Minibinder variants against an SRPBCC family protein

The target is an SRPBCC family protein from Halobacteria.

Target sequence: MVRIEDEIHVAVDPETAFDYMDVPEHQAEISPSLSAVETVAELPNGGKRATYTYRMAGVPLDGEVEATVYDPPRRIVFEMTGGIEGTIEWTFSPEDDGVRVGYAAEYDLPIPVLDRLAAPFVRKYNERELRTTLQNLKTRLET

Starting binder sequence: PPPSSFSARRRRRRRSLTSSDRRRRRRLRRMRRRMRAGAPSLLPILEPRLQQSEQAARRSGSSSSAAQRRYIAYLRIIIAMLKLELQ

Folding the sequences together gives this model.
Amino acid sequence: MVRIEDEIHVAVDPETAFDYMDVPEHQAEISPSLSAVETVAELPNGGKRATYTYRMAGVPLDGEVEATVYDPPRRIVFEMTGGIEGTIEWTFSPEDDGVRVGYAAEYDLPIPVLDRLAAPFVRKYNERELRTTLQNLKTRLET
Amino acid sequence: PPPSSFSARRRRRRRSLTSSDRRRRRRLRRMRRRMRAGAPSLLPILEPRLQQSEQAARRSGSSSSAAQRRYIAYLRIIIAMLKLELQ
Repeated sequence: MVRIEDEIHVAVDPETAFDYMDVPEHQAEISPSLSAVETVAELPNGGKRATYTYRMAGVPLDGEVEATVYDPPRRIVFEMTGGIEGTIEWTFSPEDDGVRVGYAAEYDLPIPVLDRLAAPFVRKYNERELRTTLQNLKTRLET
Repeated sequence: PPPSSFSARRRRRRRSLTSSDRRRRRRLRRMRRRMRAGAPSLLPILEPRLQQSEQAARRSGSSSSAAQRRYIAYLRIIIAMLKLELQ
């Protein structure tokens, strides 16, 4: 099990940050490792289902996300299936002069017995990718 | 005005370390220690396992399971990350 989380302050309204993130294709604009993002459906709850390719350490993982919780403008939870199996939570909490954008993800390493020894390497790598994504989001929305 | 009577930019950076920054730094130190101990001992285990798994998948052809392909992908991912730590 790998768990990562981070957050960043963005000087825009919470609704502005939420609306940007509510378009799955926009996530490829801020995550350098994410590509081929395509919205394939809008769900009854208003959230999206999308397909993607994520390159983890140069290795392509194809998958799908589905918004299982959709609570605009505060929260989206995606279930990931395919190459990555787990959950992503985006949160958008009002702050003075903007919004705190939070990200938390949890997924399994499918390498039995060795997963505990490998998890720190995977966590470190993906924590750096997450920090870059959040910094890109901040830059994109504040300019 | 800011505490700039003391050329505050360097001081502000030092004073901006929060409890979350300290937790992050401690976590990074523990992680680096595990990596130094783990990477040289994991690669000799993982590289042969990857070779064996790739060979088995080739024998199965295009009918290899999604679980097997995912397993192989993560072996490749972890090996790549371990090699980066050894550079």

All structures here, and every gain, loss or lack of change in binding, are computed rather than measured.

1. Thr18→Gly + Arg23→Glu + Ser64→Val alters two loop residues and one in helix 2 of the starting binder, which serves as the reference. None makes lasting contact with the target. The variant is expected to bind about as well, and the reference stays. The new residues also miss the target, which probably explains why even a charge reversal is tolerated.

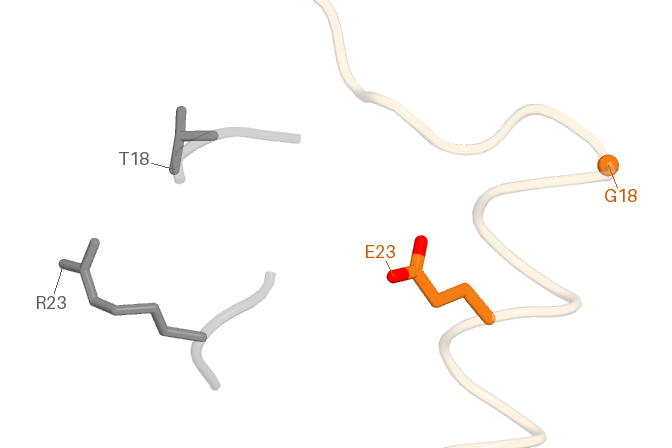
Thr18→Gly and Arg23→Glu, with the old binder overlaid on the new pose, old side chains gray, new ones orange and no target residue (blue in close-ups) near enough to draw. Only one of the repeated predictions is pictured each time, with dashes for its possible hydrogen bonds; the text counts only contacts that most of the models share.

2. Ala80→Ile + Met81→Leu changes neighbors in binder helix 3. Ala80 grazes target Ala57, while Met81 lies against target Met56, Ala57, Phe121, Val122 and Tyr125. This variant is expected to be a stronger binder and becomes the reference. Ile80 packs against Ala57, and Leu81 keeps all the old partners except Met56. Fuller coverage of Ala57 or the less flexible leucine could account for the gain.

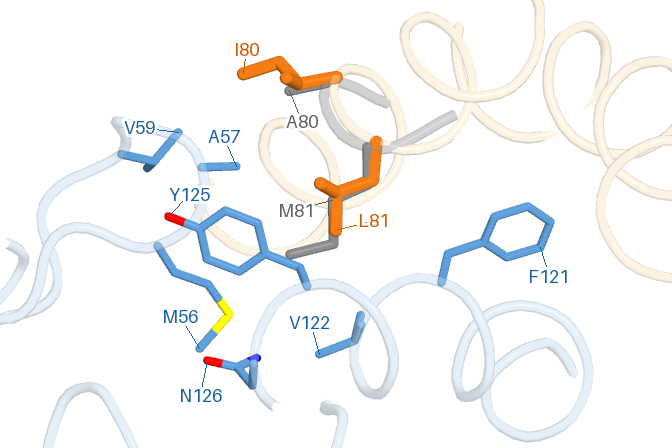
Met81→Leu and Ala80→Ile beside target Met56, Ala57, Phe121, Val122 and Tyr125.

3. Ser16→Gly + Tyr74→Trp + Ile78→Val combines a helix 1 position outside the interface with two in helix 3. Tyr74 contacts target Leu61, Leu109 and Pro110 and hydrogen-bonds to the Gly83 backbone, and Ile78 rests on target Ala118. Predicted binding is essentially unchanged, so the reference stays. Trp74 keeps the hydrogen bond and adds target Met56, Tyr107, Ile111 and Val122, while Val78 touches Ala118 and Ile111. The site seems to have room for a larger ring, though the extra contacts bring no net benefit.

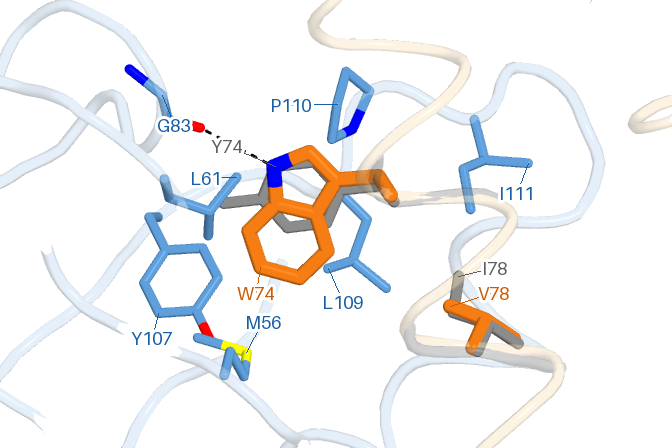
Tyr74→Trp and Ile78→Val among target Met56, Leu61, Gly83, Tyr107 and Leu109 to Ile111.

4. Arg49→Glu + Ile80→Ser replaces a helix 2 arginine that brushes target Pro112 and Leu114, along with the isoleucine on target Ala57. A weaker binder is expected, and neither replacement is kept. Glu49 has no stable contact, Ser80 hardly reaches Ala57, and the binder shifts. Both new side chains are shorter or smaller and may leave nonpolar target surface uncovered.

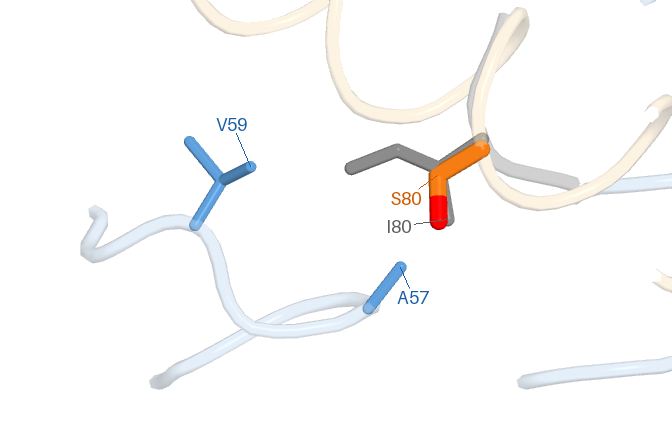
Ile80→Ser near target Ala57 and Val59.

5. Ala39→Met + Leu46→Val acts on helix 2, where Ala39 sits against target Phe121 and Leu46 lightly touches target Leu114. The variant is expected to be a weaker binder and is dropped. Met39 still meets Phe121, and Val46 and binder Arg49 pack against Leu114 in a shifted pose. These contacts do not explain the loss.

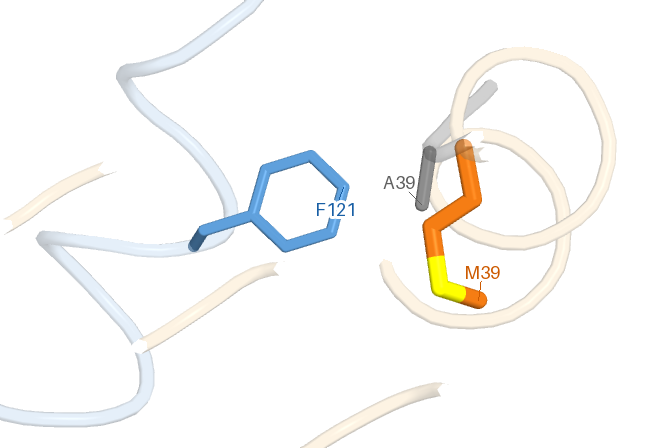
Ala39→Met next to target Phe121.

6. Arg70→Met + Tyr74→Met + Leu82→Asp changes three helix 3 residues. Arg70 hydrogen-bonds to the backbone of target Gly82 and Gly83 and touches target Glu85 and Pro110. Tyr74 also bonds to Gly83, and Leu82 contacts target Phe121. The expectation is a much weaker binder, leaving the reference in place. The methionines find nonpolar partners but lose the hydrogen bonds, and Asp82 scarcely touches Phe121. The pose shifts, and binder Met35 leaves target Pro120, Phe121 and Lys124. A carboxylate beside the Phe121 ring is one plausible cause.

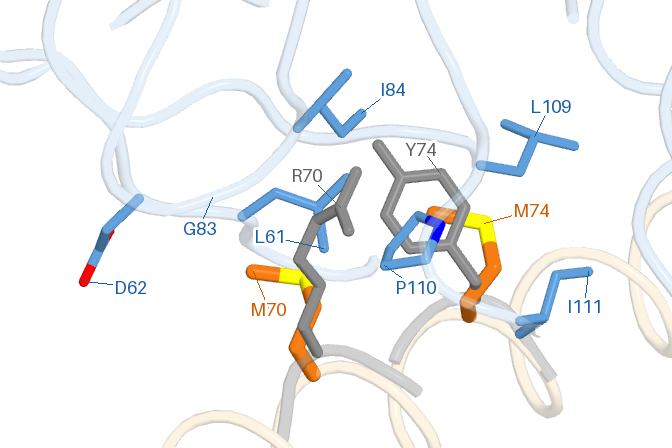
Tyr74→Met and Arg70→Met with target Leu61, Gly83, Ile84 and Leu109 to Ile111.

7. Arg70→Ser + Tyr71→Phe + Tyr74→Phe alters both residues that bond to target Gly83, plus Tyr71, which leans on target Ile111. This combination is expected to be a weaker binder and is set aside. Ser70 reaches only target Pro110. Both phenylalanines retain nonpolar contacts, but the backbone hydrogen bonds are gone. As the binder shifts, its Ala39, Leu42 and Leu75 lose target Phe121, Leu117 and Ile111 respectively, so the cost may be spread across the interface.

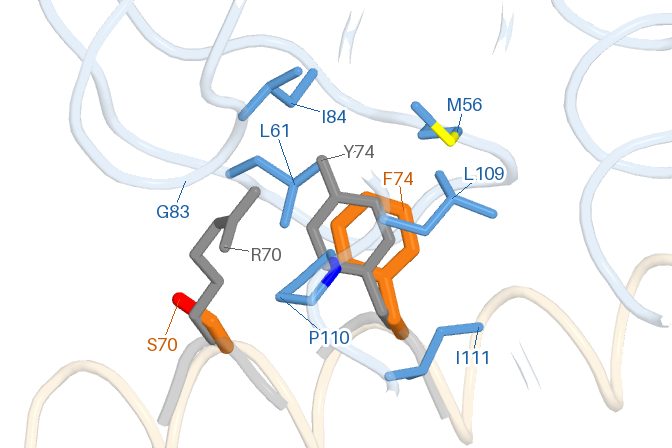
Tyr74→Phe and Arg70→Ser near target Met56, Leu61, Gly83, Ile84 and Pro110.

8. Ala39→Gln + Ile45→Lys + Tyr74→Met replaces the alanine on target Phe121, a helix 2 isoleucine skimming target Leu114, and the tyrosine between target Leu61 and Pro110. The result is expected to be a weaker binder, and the reference stands. Gln39 stays on Phe121, while Lys45 has no steady partner. Met74 contacts target Ile84 and Leu109 to Ile111 but gives up Leu61 and Gly83. In the shifted pose binder Arg70 also loses its bond to Gly83. A flexible chain may fill this site less well than a ring.

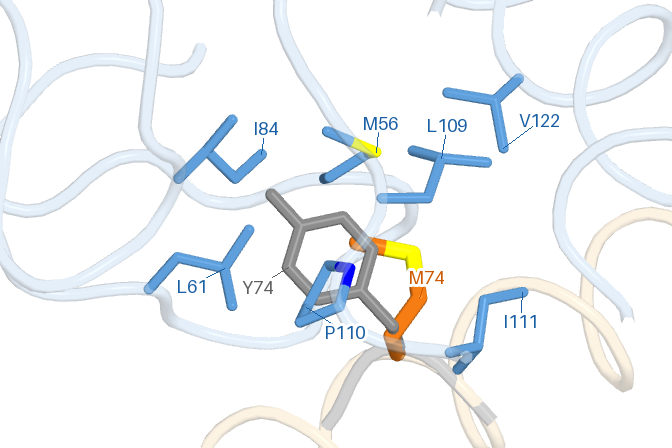
Tyr74→Met surrounded by target Met56, Leu61, Ile84 and Leu109 to Ile111.

9. Arg49→Ile + Tyr71→Phe involves the arginine at the edge of target Pro112 and Leu114 and the tyrosine on target Ile111. A weaker binder is expected, so the variant is not adopted. Phe71 keeps Ile111, Ile49 makes no lasting contact, and the pose shifts, taking binder Ala39 off target Phe121. As in variant 4, arginine's reach may be missed, although the lost tyrosine hydroxyl could also matter.

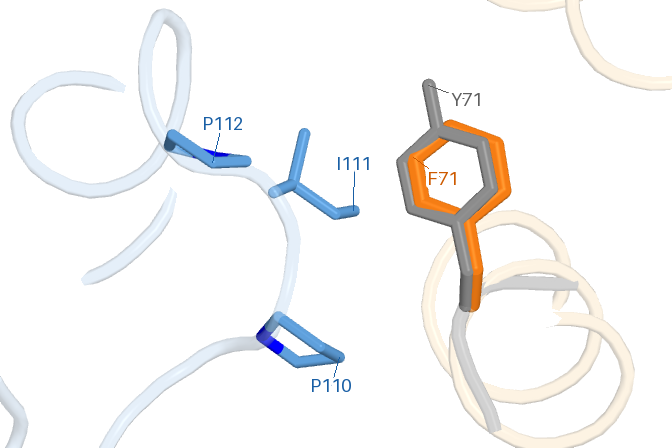
Tyr71→Phe alongside target Pro110, Ile111 and Pro112.

10. Tyr71→Phe + Ile77→Arg + Glu85→Asp lies wholly in helix 3. Tyr71 touches target Ile111, and Ile77 covers target Met56, Val59 and Leu61. Binder Glu85 contacts target Phe121 and forms a salt bridge with Lys124. This variant is expected to be a far weaker binder and is discarded. It cannot be placed reliably on the target, so its contacts are unknown. Arginine would put a charge on a hydrophobic patch, and the shorter aspartate might strain the salt bridge.

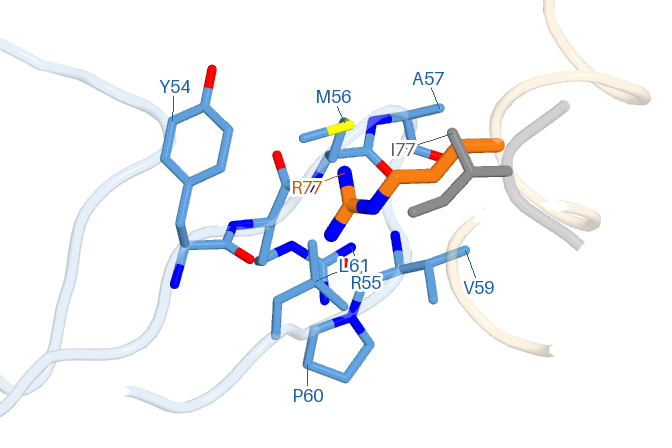
Ile77→Arg near target Met56, Val59 and Leu61, with the variant overlaid on the earlier design's pose.

11. Ala39→Gln + Tyr71→Ile + Leu82→Val changes two residues on target Phe121 and the tyrosine on target Ile111. Expected binding is about level with the reference, which is retained. Gln39 and Val82 both hold Phe121, and Ile71 contacts target Pro110 instead of Ile111. The pose shifts, bringing binder Leu42 onto Phe121 and Ile45 onto target Leu114, which may offset any losses. Position 71 apparently need not be aromatic.

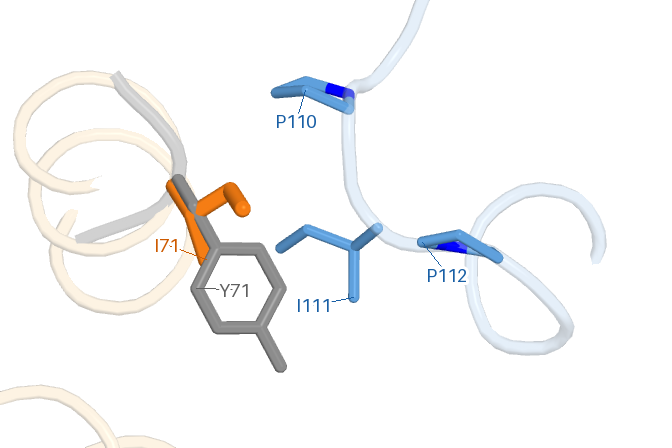
Tyr71→Ile beside target Pro110, Ile111 and Pro112.

12. Arg70→Met + Tyr74→Phe + Leu82→His replaces the two hydrogen-bond partners of target Gly83 and the leucine on target Phe121. The variant is expected to be a weaker binder and is not carried forward. Met70 and Phe74 pack around target Leu61 and Pro110 without the hydrogen bonds, and His82 only brushes Phe121. As in variant 6, the pose shifts and binder Met35 loses its three partners. The repeat suggests that a polar residue at 82 or methionine at 70 unsettles helix 2.

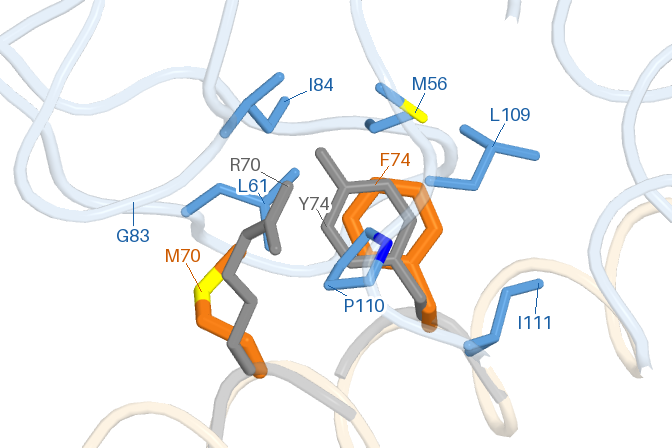
Tyr74→Phe and Arg70→Met facing target Met56, Leu61, Gly83, Ile84 and Pro110.

13. Met35→Leu + Gly38→Arg + Leu82→Met spans helices 2 and 3. Met35 contacts target Pro120, Phe121 and Lys124, Gly38 has no steady partner, and Leu82 touches Phe121. A stronger binder is expected, and this variant becomes the reference. Leu35 and Met82 keep the same partners, while Arg38 grazes target Leu117 and Phe121. Binder Glu85 now packs against Lys124, and binder Arg24 comes near the like-charged target Arg131. A closer fit around Phe121, or a steadier helix without glycine, may explain the gain, but no single replacement can be credited.

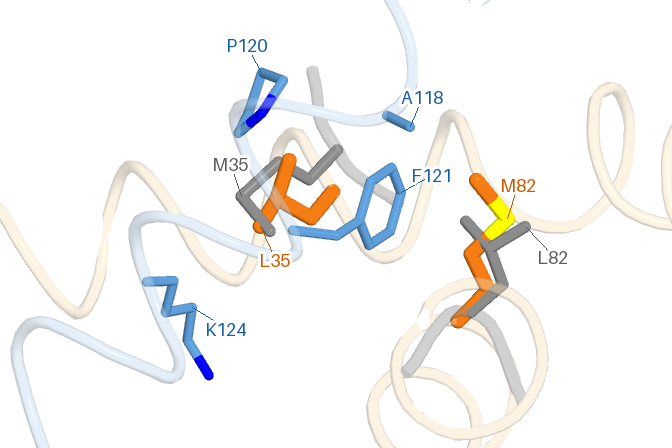
Met35→Leu and Leu82→Met around target Ala118, Pro120, Phe121 and Lys124.

14. Phe6→Val + Tyr74→Phe + Ile78→Val includes a binder loop residue with no stable target contact. Tyr74 here touches target Met56, Leu61 and Leu109 to Ile111 and bonds to Gly83, and Ile78 contacts target Ala118. No appreciable change in binding is expected, and the reference stays. Val78 keeps Ala118, and Phe74 keeps most of the packing, although both it and binder Arg70 lose their backbone hydrogen bonds. The ring at 74 therefore seems more important than those bonds.

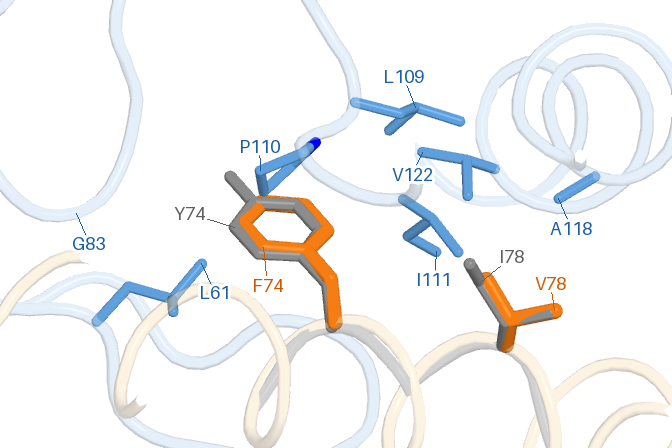
Tyr74→Phe and Ile78→Val with target Leu61, Gly83, Pro110, Ile111 and Ala118.

15. Pro2→Arg + Phe6→Val changes two loop residues near the binder's N-terminus, neither in steady contact with the target. The variant is expected to bind much like the reference and does not displace it. The new residues make no lasting contact either, suggesting that these positions contribute little.

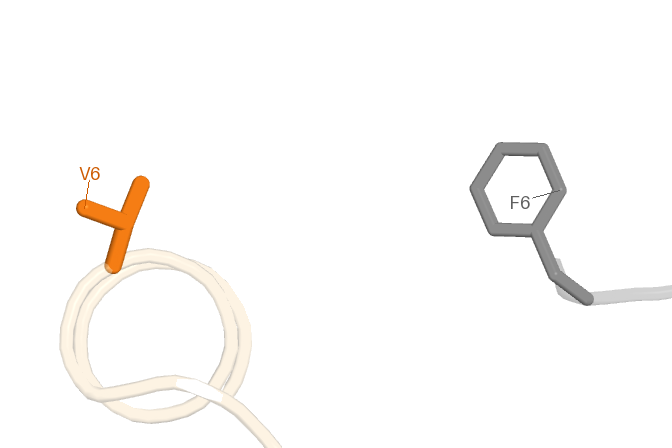
Phe6→Val, with the old binder overlaid on the new pose and no target residue close enough to show.

16. Phe6→Val + Arg24→Leu pairs the same loop replacement with one in helix 2, where Arg24 forms a salt bridge with target Asp6 and lies near target Arg131. A much weaker binder is expected, and the reference is kept. Neither new residue holds on to the target, and the binder adopts a different pose. Since Phe6→Val is tolerated in variants 14 and 15, losing Arg24 is the likely cause. Its salt bridge may help orient the binder despite the nearby positive charge.

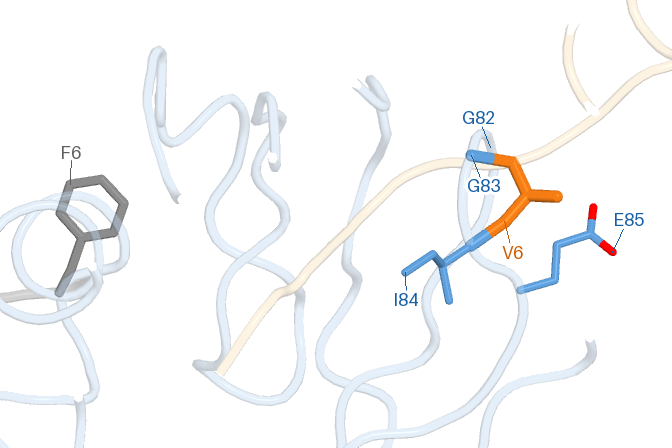
Phe6→Val and target Gly82 to Glu85, with the old binder overlaid on the new pose.

17. Arg24→Asn + Tyr71→Met + Ala73→Leu replaces the partner of target Asp6, the tyrosine on target Ile111, and a helix 3 alanine just touching target Val59 and Leu61. This variant is expected to be a far weaker binder and is dropped. No dependable pose emerges. Neutral asparagine cannot form the salt bridge, which fits variant 16, though crowding by Leu73 or the change at 71 could contribute.

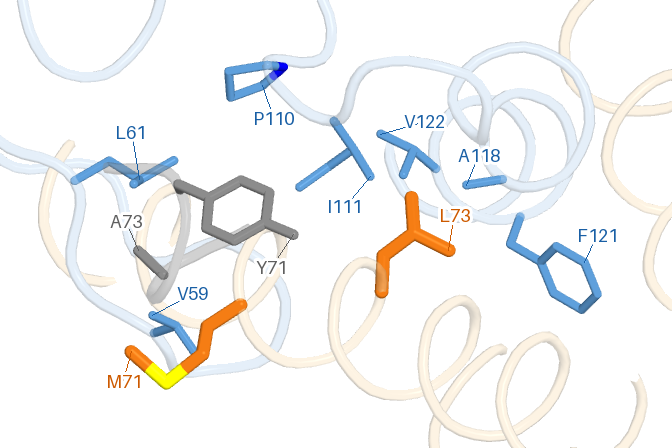
Tyr71→Met and Ala73→Leu near target Val59, Leu61, Pro110 and Ile111, with the variant overlaid on the earlier design's pose.

18. Arg49→Thr + Ala73→Gly shortens the arginine, which in this reference packs against target Leu114, and the alanine bordering target Val59 and Leu61. The pair is expected to give a much weaker binder and is not kept. The variant's position on the target is uncertain. Threonine may fall short of Leu114, and both new residues favor helices less than the old ones.

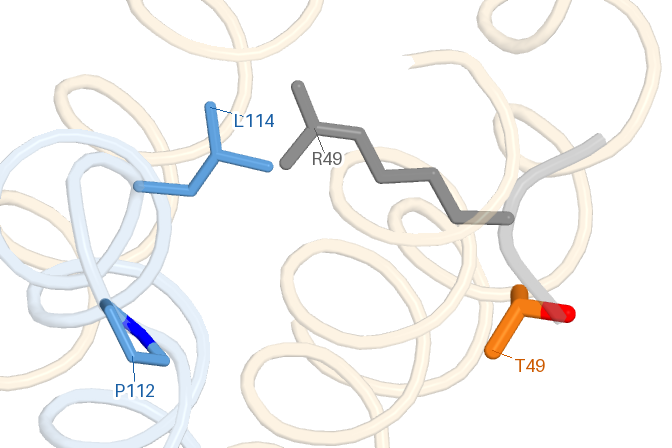
Arg49→Thr near target Pro112 and Leu114, with the variant overlaid on the earlier design's pose.

19. Leu35→Asn + Arg76→Val + Met82→Ile changes the leucine on target Pro120, Phe121 and Lys124, a helix 3 arginine brushing target Val59, and the methionine on Phe121. A far weaker binder is expected, and the reference is unchanged. No reliable complex is predicted. Polar asparagine probably suits the Phe121 surface poorly, and two new β-branched residues may also destabilize helix 3.

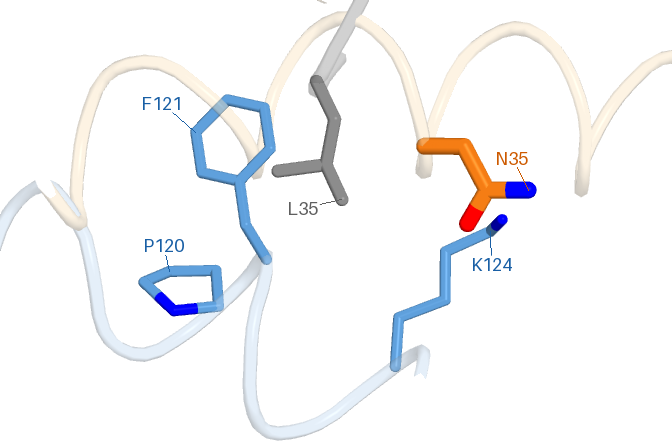
Leu35→Asn near target Pro120, Phe121 and Lys124, with the variant overlaid on the earlier design's pose.

The best design overall is variant 13, carrying Met35→Leu + Gly38→Arg + Ala80→Ile + Met81→Leu + Leu82→Met. It is expected to be a much stronger binder than the starting design, and its interface is predicted with confidence.

Final binder sequence: PPPSSFSARRRRRRRSLTSSDRRRRRRLRRMRRRLRARAPSLLPILEPRLQQSEQAARRSGSSSSAAQRRYIAYLRIIIILMKLELQ

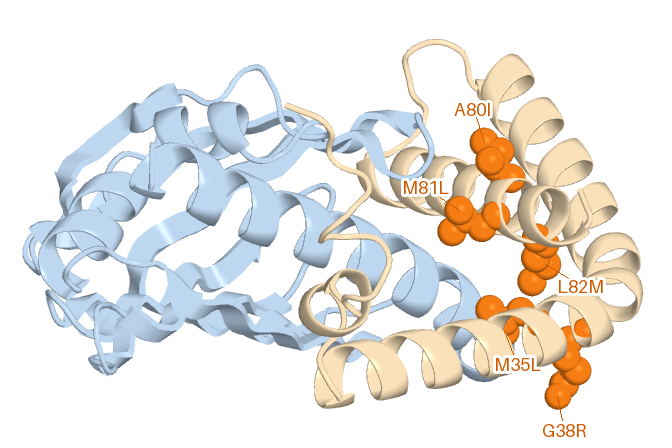
The whole final complex, with the target pale blue, the binder pale orange and side chains that differ from the start as orange spheres.

The predictions favor a mostly hydrophobic face built from binder helices 2 and 3. Leu35, Ala39, Leu42, Leu81 and Met82 surround target Phe121, while Ile77 and Ile80 cover the patch formed by target Met56, Ala57, Val59 and Leu61. Binder position 74 does best with an aromatic ring against target Leu61, Leu109 and Pro110, and position 78 accepts isoleucine or valine. At the edges, the favored binder residues are Arg24 for target Asp6, Glu85 for target Lys124, Arg49 along target Leu114 and Arg70 beside target Gly83, although the hydrogen bonds there appear dispensable.

The predictions argue most clearly against removing binder Arg24. They also disfavor polar or charged residues at binder positions 35, 77, 80 and 82, methionine at 74, phenylalanine at 71, and replacements of Arg49, Arg70 or Ala73, though each of these is seen only alongside other changes.